# Changes to a minibinder against Rof

The target was the transcriptional antiterminator Rof from Pseudomonadota.

Target sequence: MTEPLNQDPYSPIACARYSEYEVAILHRQKLHLRWHDANVHYDQVVLPLDLKTINHEEFLVIRDSQDETLSIRLDRIQRTEPA

Starting binder: NIFTEEEIRIKRRDFRNYVLSIYYSEGGRVSPERIEEIMSAFREVFGDQDPELERILRDFLEN

The two are predicted to dock like this:
């Protein structure tokens, strides 16, 4: 079986960055998060809920400013600051 | 047992969710005895392989 060519391969983030998300999840700490997806840029205060791995890609699960739950691939996050 | 980084991160998630479930179901206060039970379970799963998560979880549970 031939898989489609992946033009946006996942690049794992540094362990220190991953741990920062873990700490924020445990403490229910809101984050100022800047990310992109499909050439759209987002900049919101979010509540980080979880970190998960699907098919070798890692995602931050967040509650966005519209109270919707999203999964953001970690390598698409451009900036994170405590809110 | 020696785990890959991916396996470690999956185990970290499982254990973090276990800790969160206990912490919040018990009203955000976990007795010292309960904390040591949790950290003993941590050592059963991770041994010495993840001192960073051990520190993060103990600090969370104690504060």
């Amino acid at each position: 079986m031939t898989e489609p060519l992946n033009q946006d391969p996942y690049s794992p983030i540094a362990c220190a960055r991953y741990s920062e998300y873990e700490v924020a999840i445990l403490h229910r700490q809101k984050l100022h998060l800047r990310w992109h997806d499909a050439n759209v840029h987002y900049d919101q205060v979010v509540l980080p809920l979880d970190l998960k791995t699907i098919n070798h890609e890692e995602f931050l699960v967040i509650r966005d400013s519209q109270d919707e739950t999203l999964s953001i691939r970690l390598d698409r996050i451009q900036r994170t600051e405590p809110a | 047992n020696i785990f890959t980084e991916e396996e470690i991160r999956i185990k970290r998630r499982d254990f973090r969710n276990y800790v969160l479930s206990i912490y919040y179901s018990e009203g955000g206060r976990v007795s010292p005895e309960r904390i040591e039970e949790i950290m003993s379970a941590f050592r059963e799963v991770f041994g010495d392989q993840d001192p960073e998560l051990e520190r993060i979880l103990r600090d969370f549970l104690e504060n």

All structures and outcomes here were computed, and none was measured experimentally.

## Trial 1: R9V

The starting binder served as the first template, meaning the best design so far. Its Arg9, in helix 1, lay against Rof Tyr18 and formed a salt bridge with Rof Glu58. Changing it to valine brought a large predicted loss. The variant could not be placed reliably on the target, probably because valine has neither the reach nor the charge to pair with that glutamate.

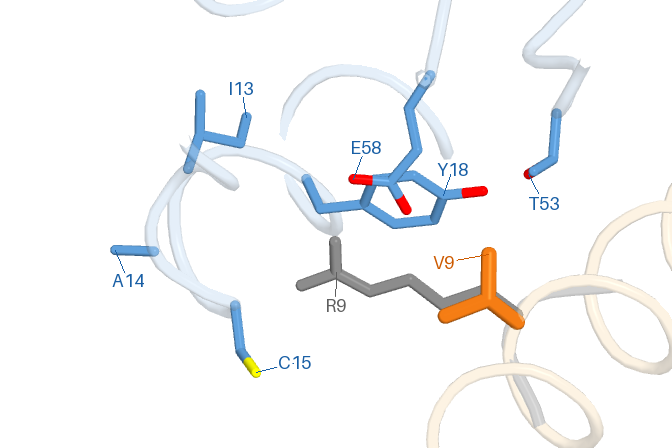
R9V overlaid on the template's pose, with the old side chain gray, the new one orange and Rof residues, including Tyr18 and Glu58, blue. Only one of the repeated predictions is pictured each time, with dashes for its possible hydrogen bonds; the discussion ignores those that don't recur across predictions.

## Trial 2: R12H

Histidine replaced binder Arg12, a helix 1 residue that hydrogen-bonded to Rof Ser19 and paired with Rof Glu22. The variant scored far below the template. Its binding geometry was uncertain, but a short, mostly neutral ring is unlikely to sustain the salt bridge.

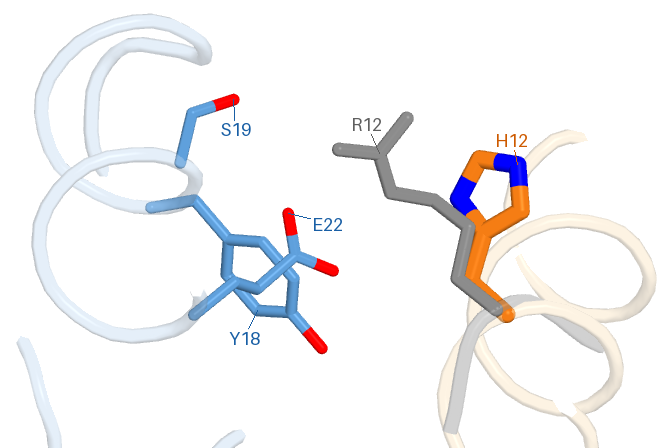
R12H overlaid on the template's pose, near Rof Tyr18, Ser19 and Glu22.

## Trial 3: R12Q

The same arginine, the partner of Rof Ser19 and Glu22, became glutamine. Predicted affinity was much lower, and no dependable arrangement emerged. Glutamine can donate hydrogen bonds, so the two substitutions together suggest that polarity cannot replace arginine's charge and length.

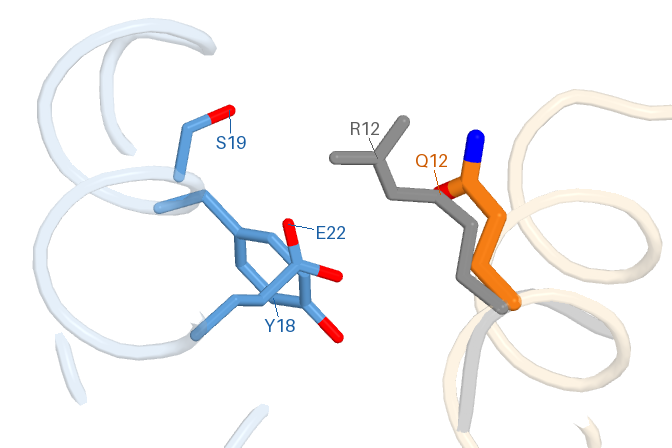
R12Q overlaid on the template's pose, near Rof Tyr18, Ser19 and Glu22.

## Trial 4: N17R

Binder Asn17, in helix 1, only grazed Rof Asp50. With arginine there, the design was a better predicted binder and became the template.

Arg17 formed a salt bridge with Rof Asp50 and a hydrogen bond to the backbone of Rof Leu51, while binder Arg13 gave up those same interactions. Binder Arg12 lost its bond to Rof Ser19, and binder Glu5 settled against Rof Cys15. The longer, positive side chain probably suited the acidic patch better, although its contacts were partly a handover between arginines.

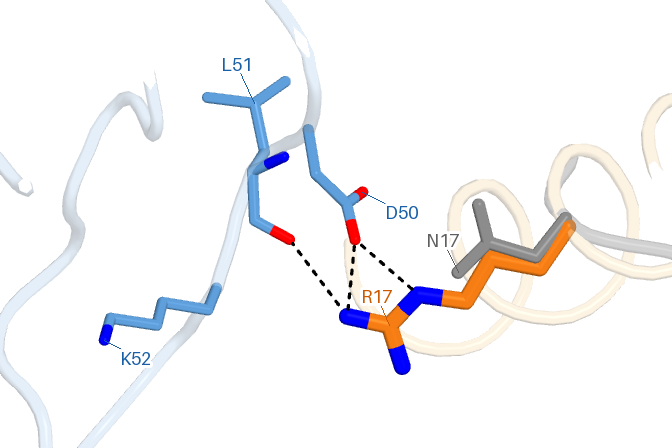
N17R beside Rof Asp50, Leu51 and Lys52.

## Trial 5: R9F+R12K

Binder Arg9 became phenylalanine and Arg12 became lysine. The former had touched Rof Tyr18, Glu58 and the Ile13 backbone, while the latter had paired with Rof Glu22. The combination was expected to hurt severely, and it yielded no trustworthy placement. Removing one charge or shortening the other charged side chain could have been responsible, and this trial could not separate them.

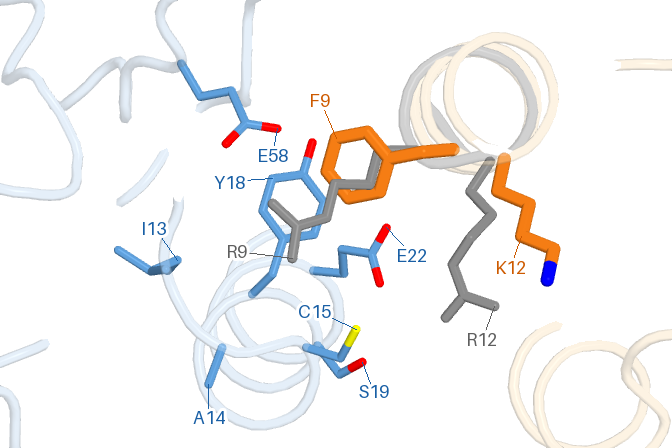
R9F+R12K overlaid on the template's pose, near Rof Ile13, Tyr18, Glu22 and Glu58.

## Trial 6: R16Y

Tyrosine replaced binder Arg16, which formed salt bridges from helix 1 to Rof Glu22 and Asp50. The result was a much poorer predicted binder. Tyr16 rested on Rof Glu22 and hydrogen-bonded to Rof Asp50 and the Leu51 backbone. These neutral contacts apparently could not substitute for a positive charge between two carboxylates.

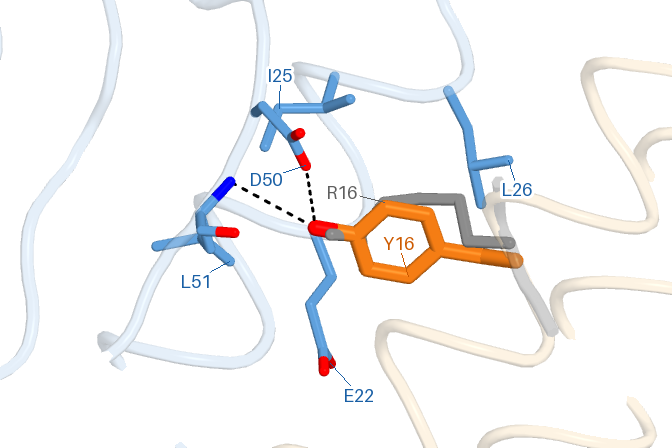
R16Y among Rof Glu22, Leu26, Asp50 and Leu51.

## Trial 7: R9F

Phenylalanine alone replaced binder Arg9, the partner of Rof Tyr18, Glu58 and the Ile13 backbone. The predicted loss was large, with no reliable binding geometry. As with valine, a hydrophobic side chain probably could not make up for the missing polar interactions. This change was enough to account for trial 5, leaving the effect of R12K unknown.

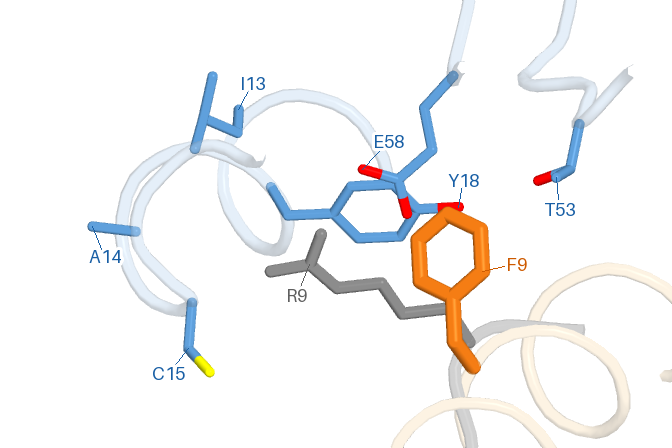
R9F overlaid on the template's pose, near Rof Ile13, Tyr18 and Glu58.

## Trial 8: L20M+F60I

Binder Leu20 in helix 1 became methionine, and Phe60 in helix 3 became isoleucine. Both original residues leaned on Rof Leu26, and the phenylalanine also met Rof His27. The pair scored far below the template and could not be positioned with confidence. A more flexible chain and the removal of a ring may have loosened the hydrophobic fit, but neither change was tested alone.

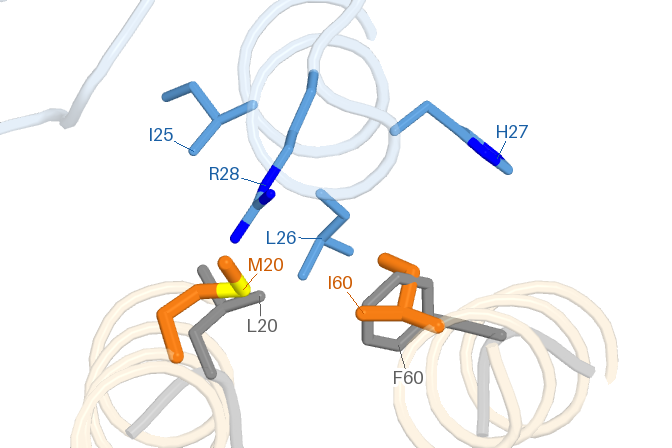
L20M+F60I near Rof Ile25, Leu26, His27 and Arg28.

## Trial 9: R17Y

Binder Arg17, which engaged Rof Asp50 and the Leu51 backbone, became tyrosine. Predicted affinity was far lower. Tyr17 lay against Rof Asp50 and hydrogen-bonded to it, and binder Arg12 regained its bond to Rof Ser19, but the salt bridge and backbone bond at position 17 were gone. Arginine's advantage over both asparagine and tyrosine points to a preference for positive charge here.

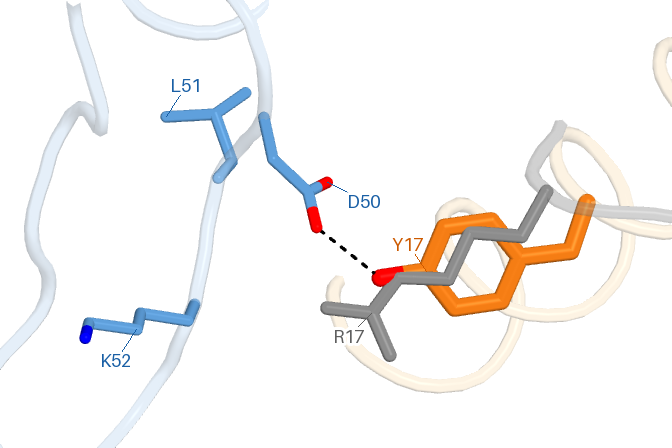
R17Y beside Rof Asp50, Leu51 and Lys52.

## Trial 10: E5Q+D14E

In the binder's first helix, glutamine replaced Glu5, which touched Rof Cys15, and glutamate replaced Asp14, which had no consistent target contact. This was a predicted gain, and both changes entered the template.

Gln5 only brushed Rof Pro12, Ile13 and Cys15, and binder Glu14 found no lasting partner. Elsewhere, binder Ile10 met Rof Thr53, and binder Arg13 recovered its interactions with Rof Asp50 and the Leu51 backbone. The helix may have seated more favorably, although neither change could be credited separately.

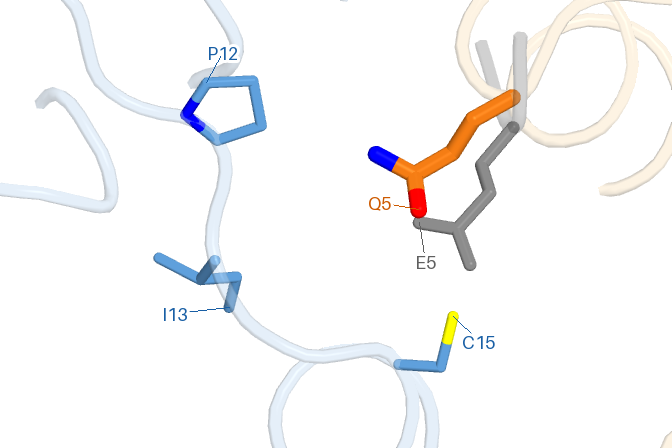
E5Q near Rof Pro12, Ile13 and Cys15.

## Trial 11: F3L+E14D

Binder Phe3, in a loop, became leucine, and Glu14 reverted to aspartate. Neither had been in steady contact with Rof. Predicted affinity was about the same, so the template was kept.

The new residues also lacked partners. Binder Arg13 lost its contacts with Rof Asp50, Leu51 and Lys52, while binder Arg17 bonded to the Rof Leu51 backbone and binder Tyr24 met Rof Arg28. The result hints that E5Q mattered more in trial 10, though F3L could have masked an effect of the reversion.

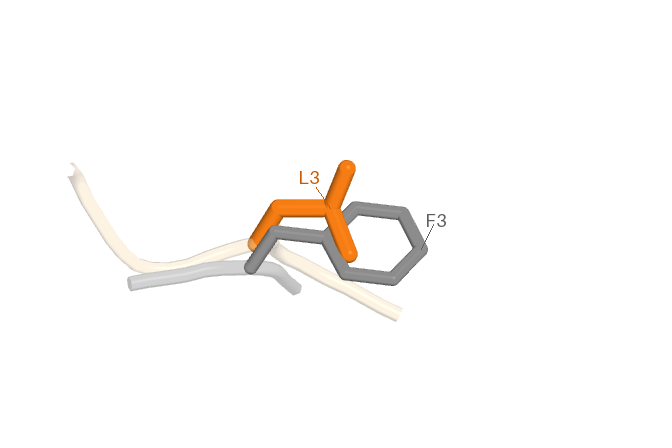
F3L, with no Rof residue close enough to be drawn.

## Trial 12: E6N

Asparagine replaced binder Glu6, a helix 1 residue that sat against Rof Thr53 and His56 and hydrogen-bonded to the histidine. The change was expected to hurt greatly. Asn6 scarcely reached Rof Thr53 and lost the histidine altogether. Binder Ile10 also left that threonine, and binder Arg9 lost its bond to the Rof Ile13 backbone. The shorter, neutral side chain probably failed to anchor this end of the helix, despite added packing elsewhere against Rof Glu58 and Arg28.

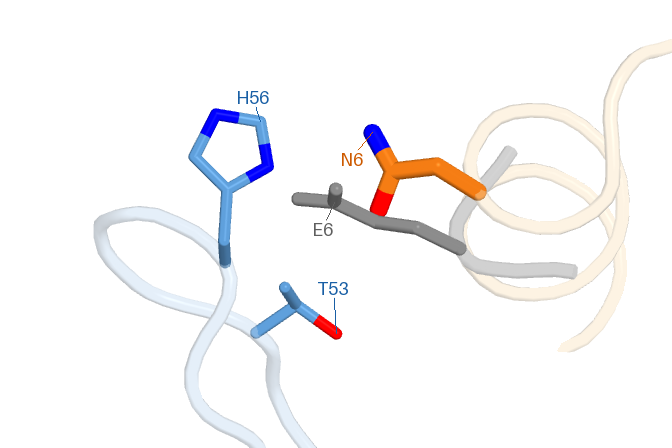
E6N beside Rof Thr53 and His56.

## Trial 13: R16K

Binder Arg16 now bridged Rof Glu22 and Asp50, touched Rof Leu26 and bonded to the Rof Leu51 backbone. Lysine in its place made a poorer predicted binder. Lys16 kept the contacts with Rof Leu26 and Asp50 but lost the others. Retaining the charge may explain why it cost less than tyrosine, while arginine's broad guanidinium group seems necessary to span all these partners.

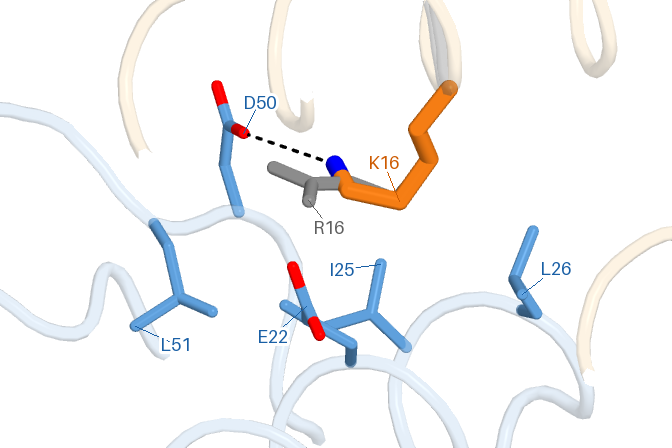
R16K among Rof Glu22, Leu26, Asp50 and Leu51.

## Trial 14: R55E

Binder Arg55, in helix 3 and without a regular target partner, became glutamate. The variant scored about level with the template and was not adopted. Glu55 made no stable contact either, although binder Arg12 added packing against Rof Glu22. The charge reversal was probably tolerated because it lay outside the interface.

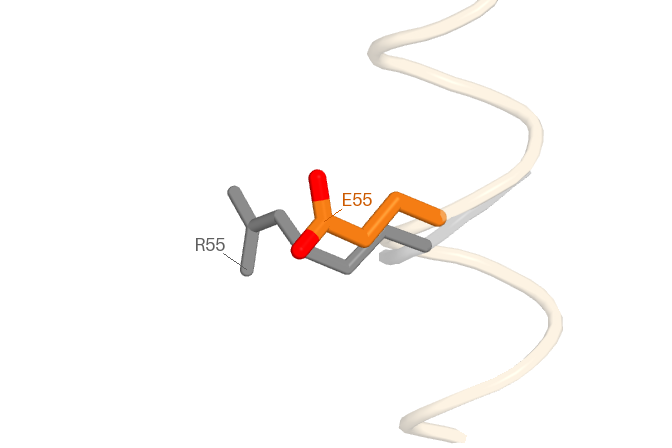
R55E, with no Rof residue near enough to be shown.

## Trial 15: Q5M

Methionine replaced binder Gln5, which skimmed Rof Pro12, Ile13 and Cys15. Predicted affinity hardly moved, and the template stayed. Met5 made only glancing contact with the cysteine, apparently burying too little surface to help. Binder Arg13 gained packing against Rof Asp50, while binder Glu6 and Glu52 lost contacts with Rof Thr53 and Ser19, respectively.

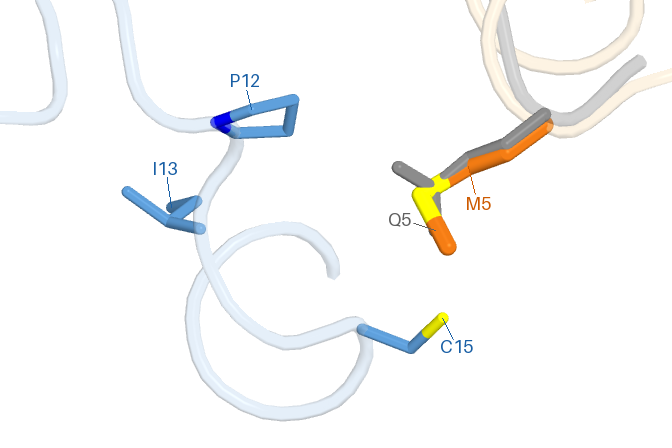
Q5M near Rof Pro12, Ile13 and Cys15.

## Trial 16: E52L

Binder Glu52, which hydrogen-bonded from helix 3 to Rof Ser19, became leucine. The change was expected to make little difference and was not carried forward. Leu52 rested against the same serine, binder Arg13 added packing against Rof Asp50, and binder Glu6 left Rof Thr53. The hydrogen bond may have contributed little, or the new packing may have offset its loss.

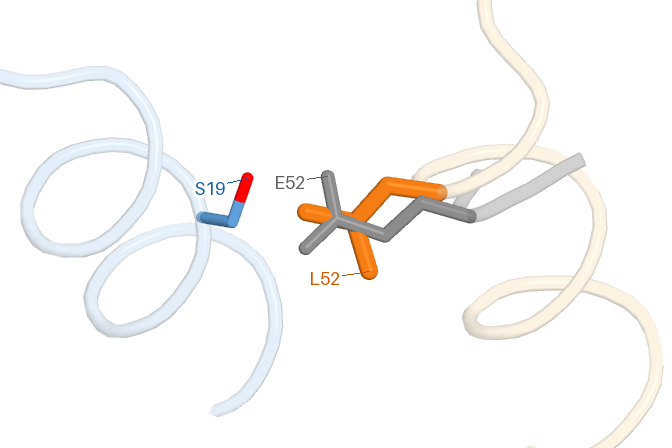
E52L beside Rof Ser19.

## The final design: E5Q+D14E+N17R

The best design came from trial 10. It scored far above the starting binder, and its interface was predicted with confidence.

Final binder: NIFTQEEIRIKRREFRRYVLSIYYSEGGRVSPERIEEIMSAFREVFGDQDPELERILRDFLEN

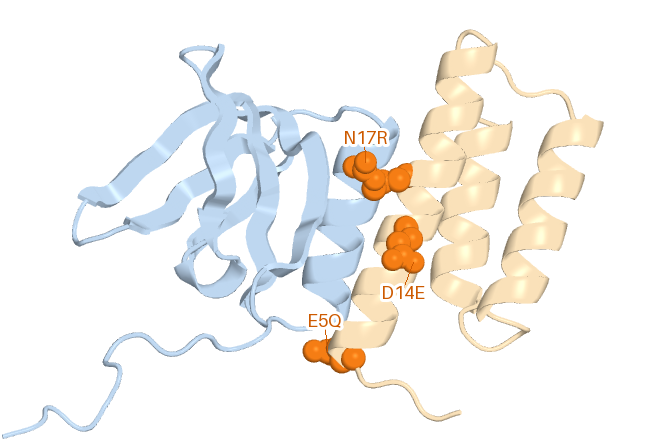
The whole final complex, with Rof pale blue, the binder pale orange and the side chains changed by E5Q+D14E+N17R as orange spheres.

## What Rof wants from a binder

The predictions favored a helix presenting arginines to Rof's acidic residues: binder Arg9 to Rof Glu58, Arg12 to Rof Glu22, Arg16 to Rof Glu22 and Asp50, and Arg17 to Rof Asp50. Binder Arg13 also joined this network but was never varied. Neutral replacements at binder positions 9, 12, 16 and 17 are best avoided, and even lysine was a predicted loss at 16.

The predictions also favored glutamate over asparagine at binder position 6, facing Rof Thr53 and His56. Binder Leu20, Ile56, Leu57 and Phe60 supplied hydrophobic cover for Rof Val23, Leu26 and His27, and the combination L20M+F60I was strongly disfavored.

Binder positions 3, 14, 52 and 55 tolerated the changes tried, and position 5 accepted glutamine or methionine about equally. These appear to be the safer places to vary while preserving the arginines, Glu6 and the hydrophobic patch.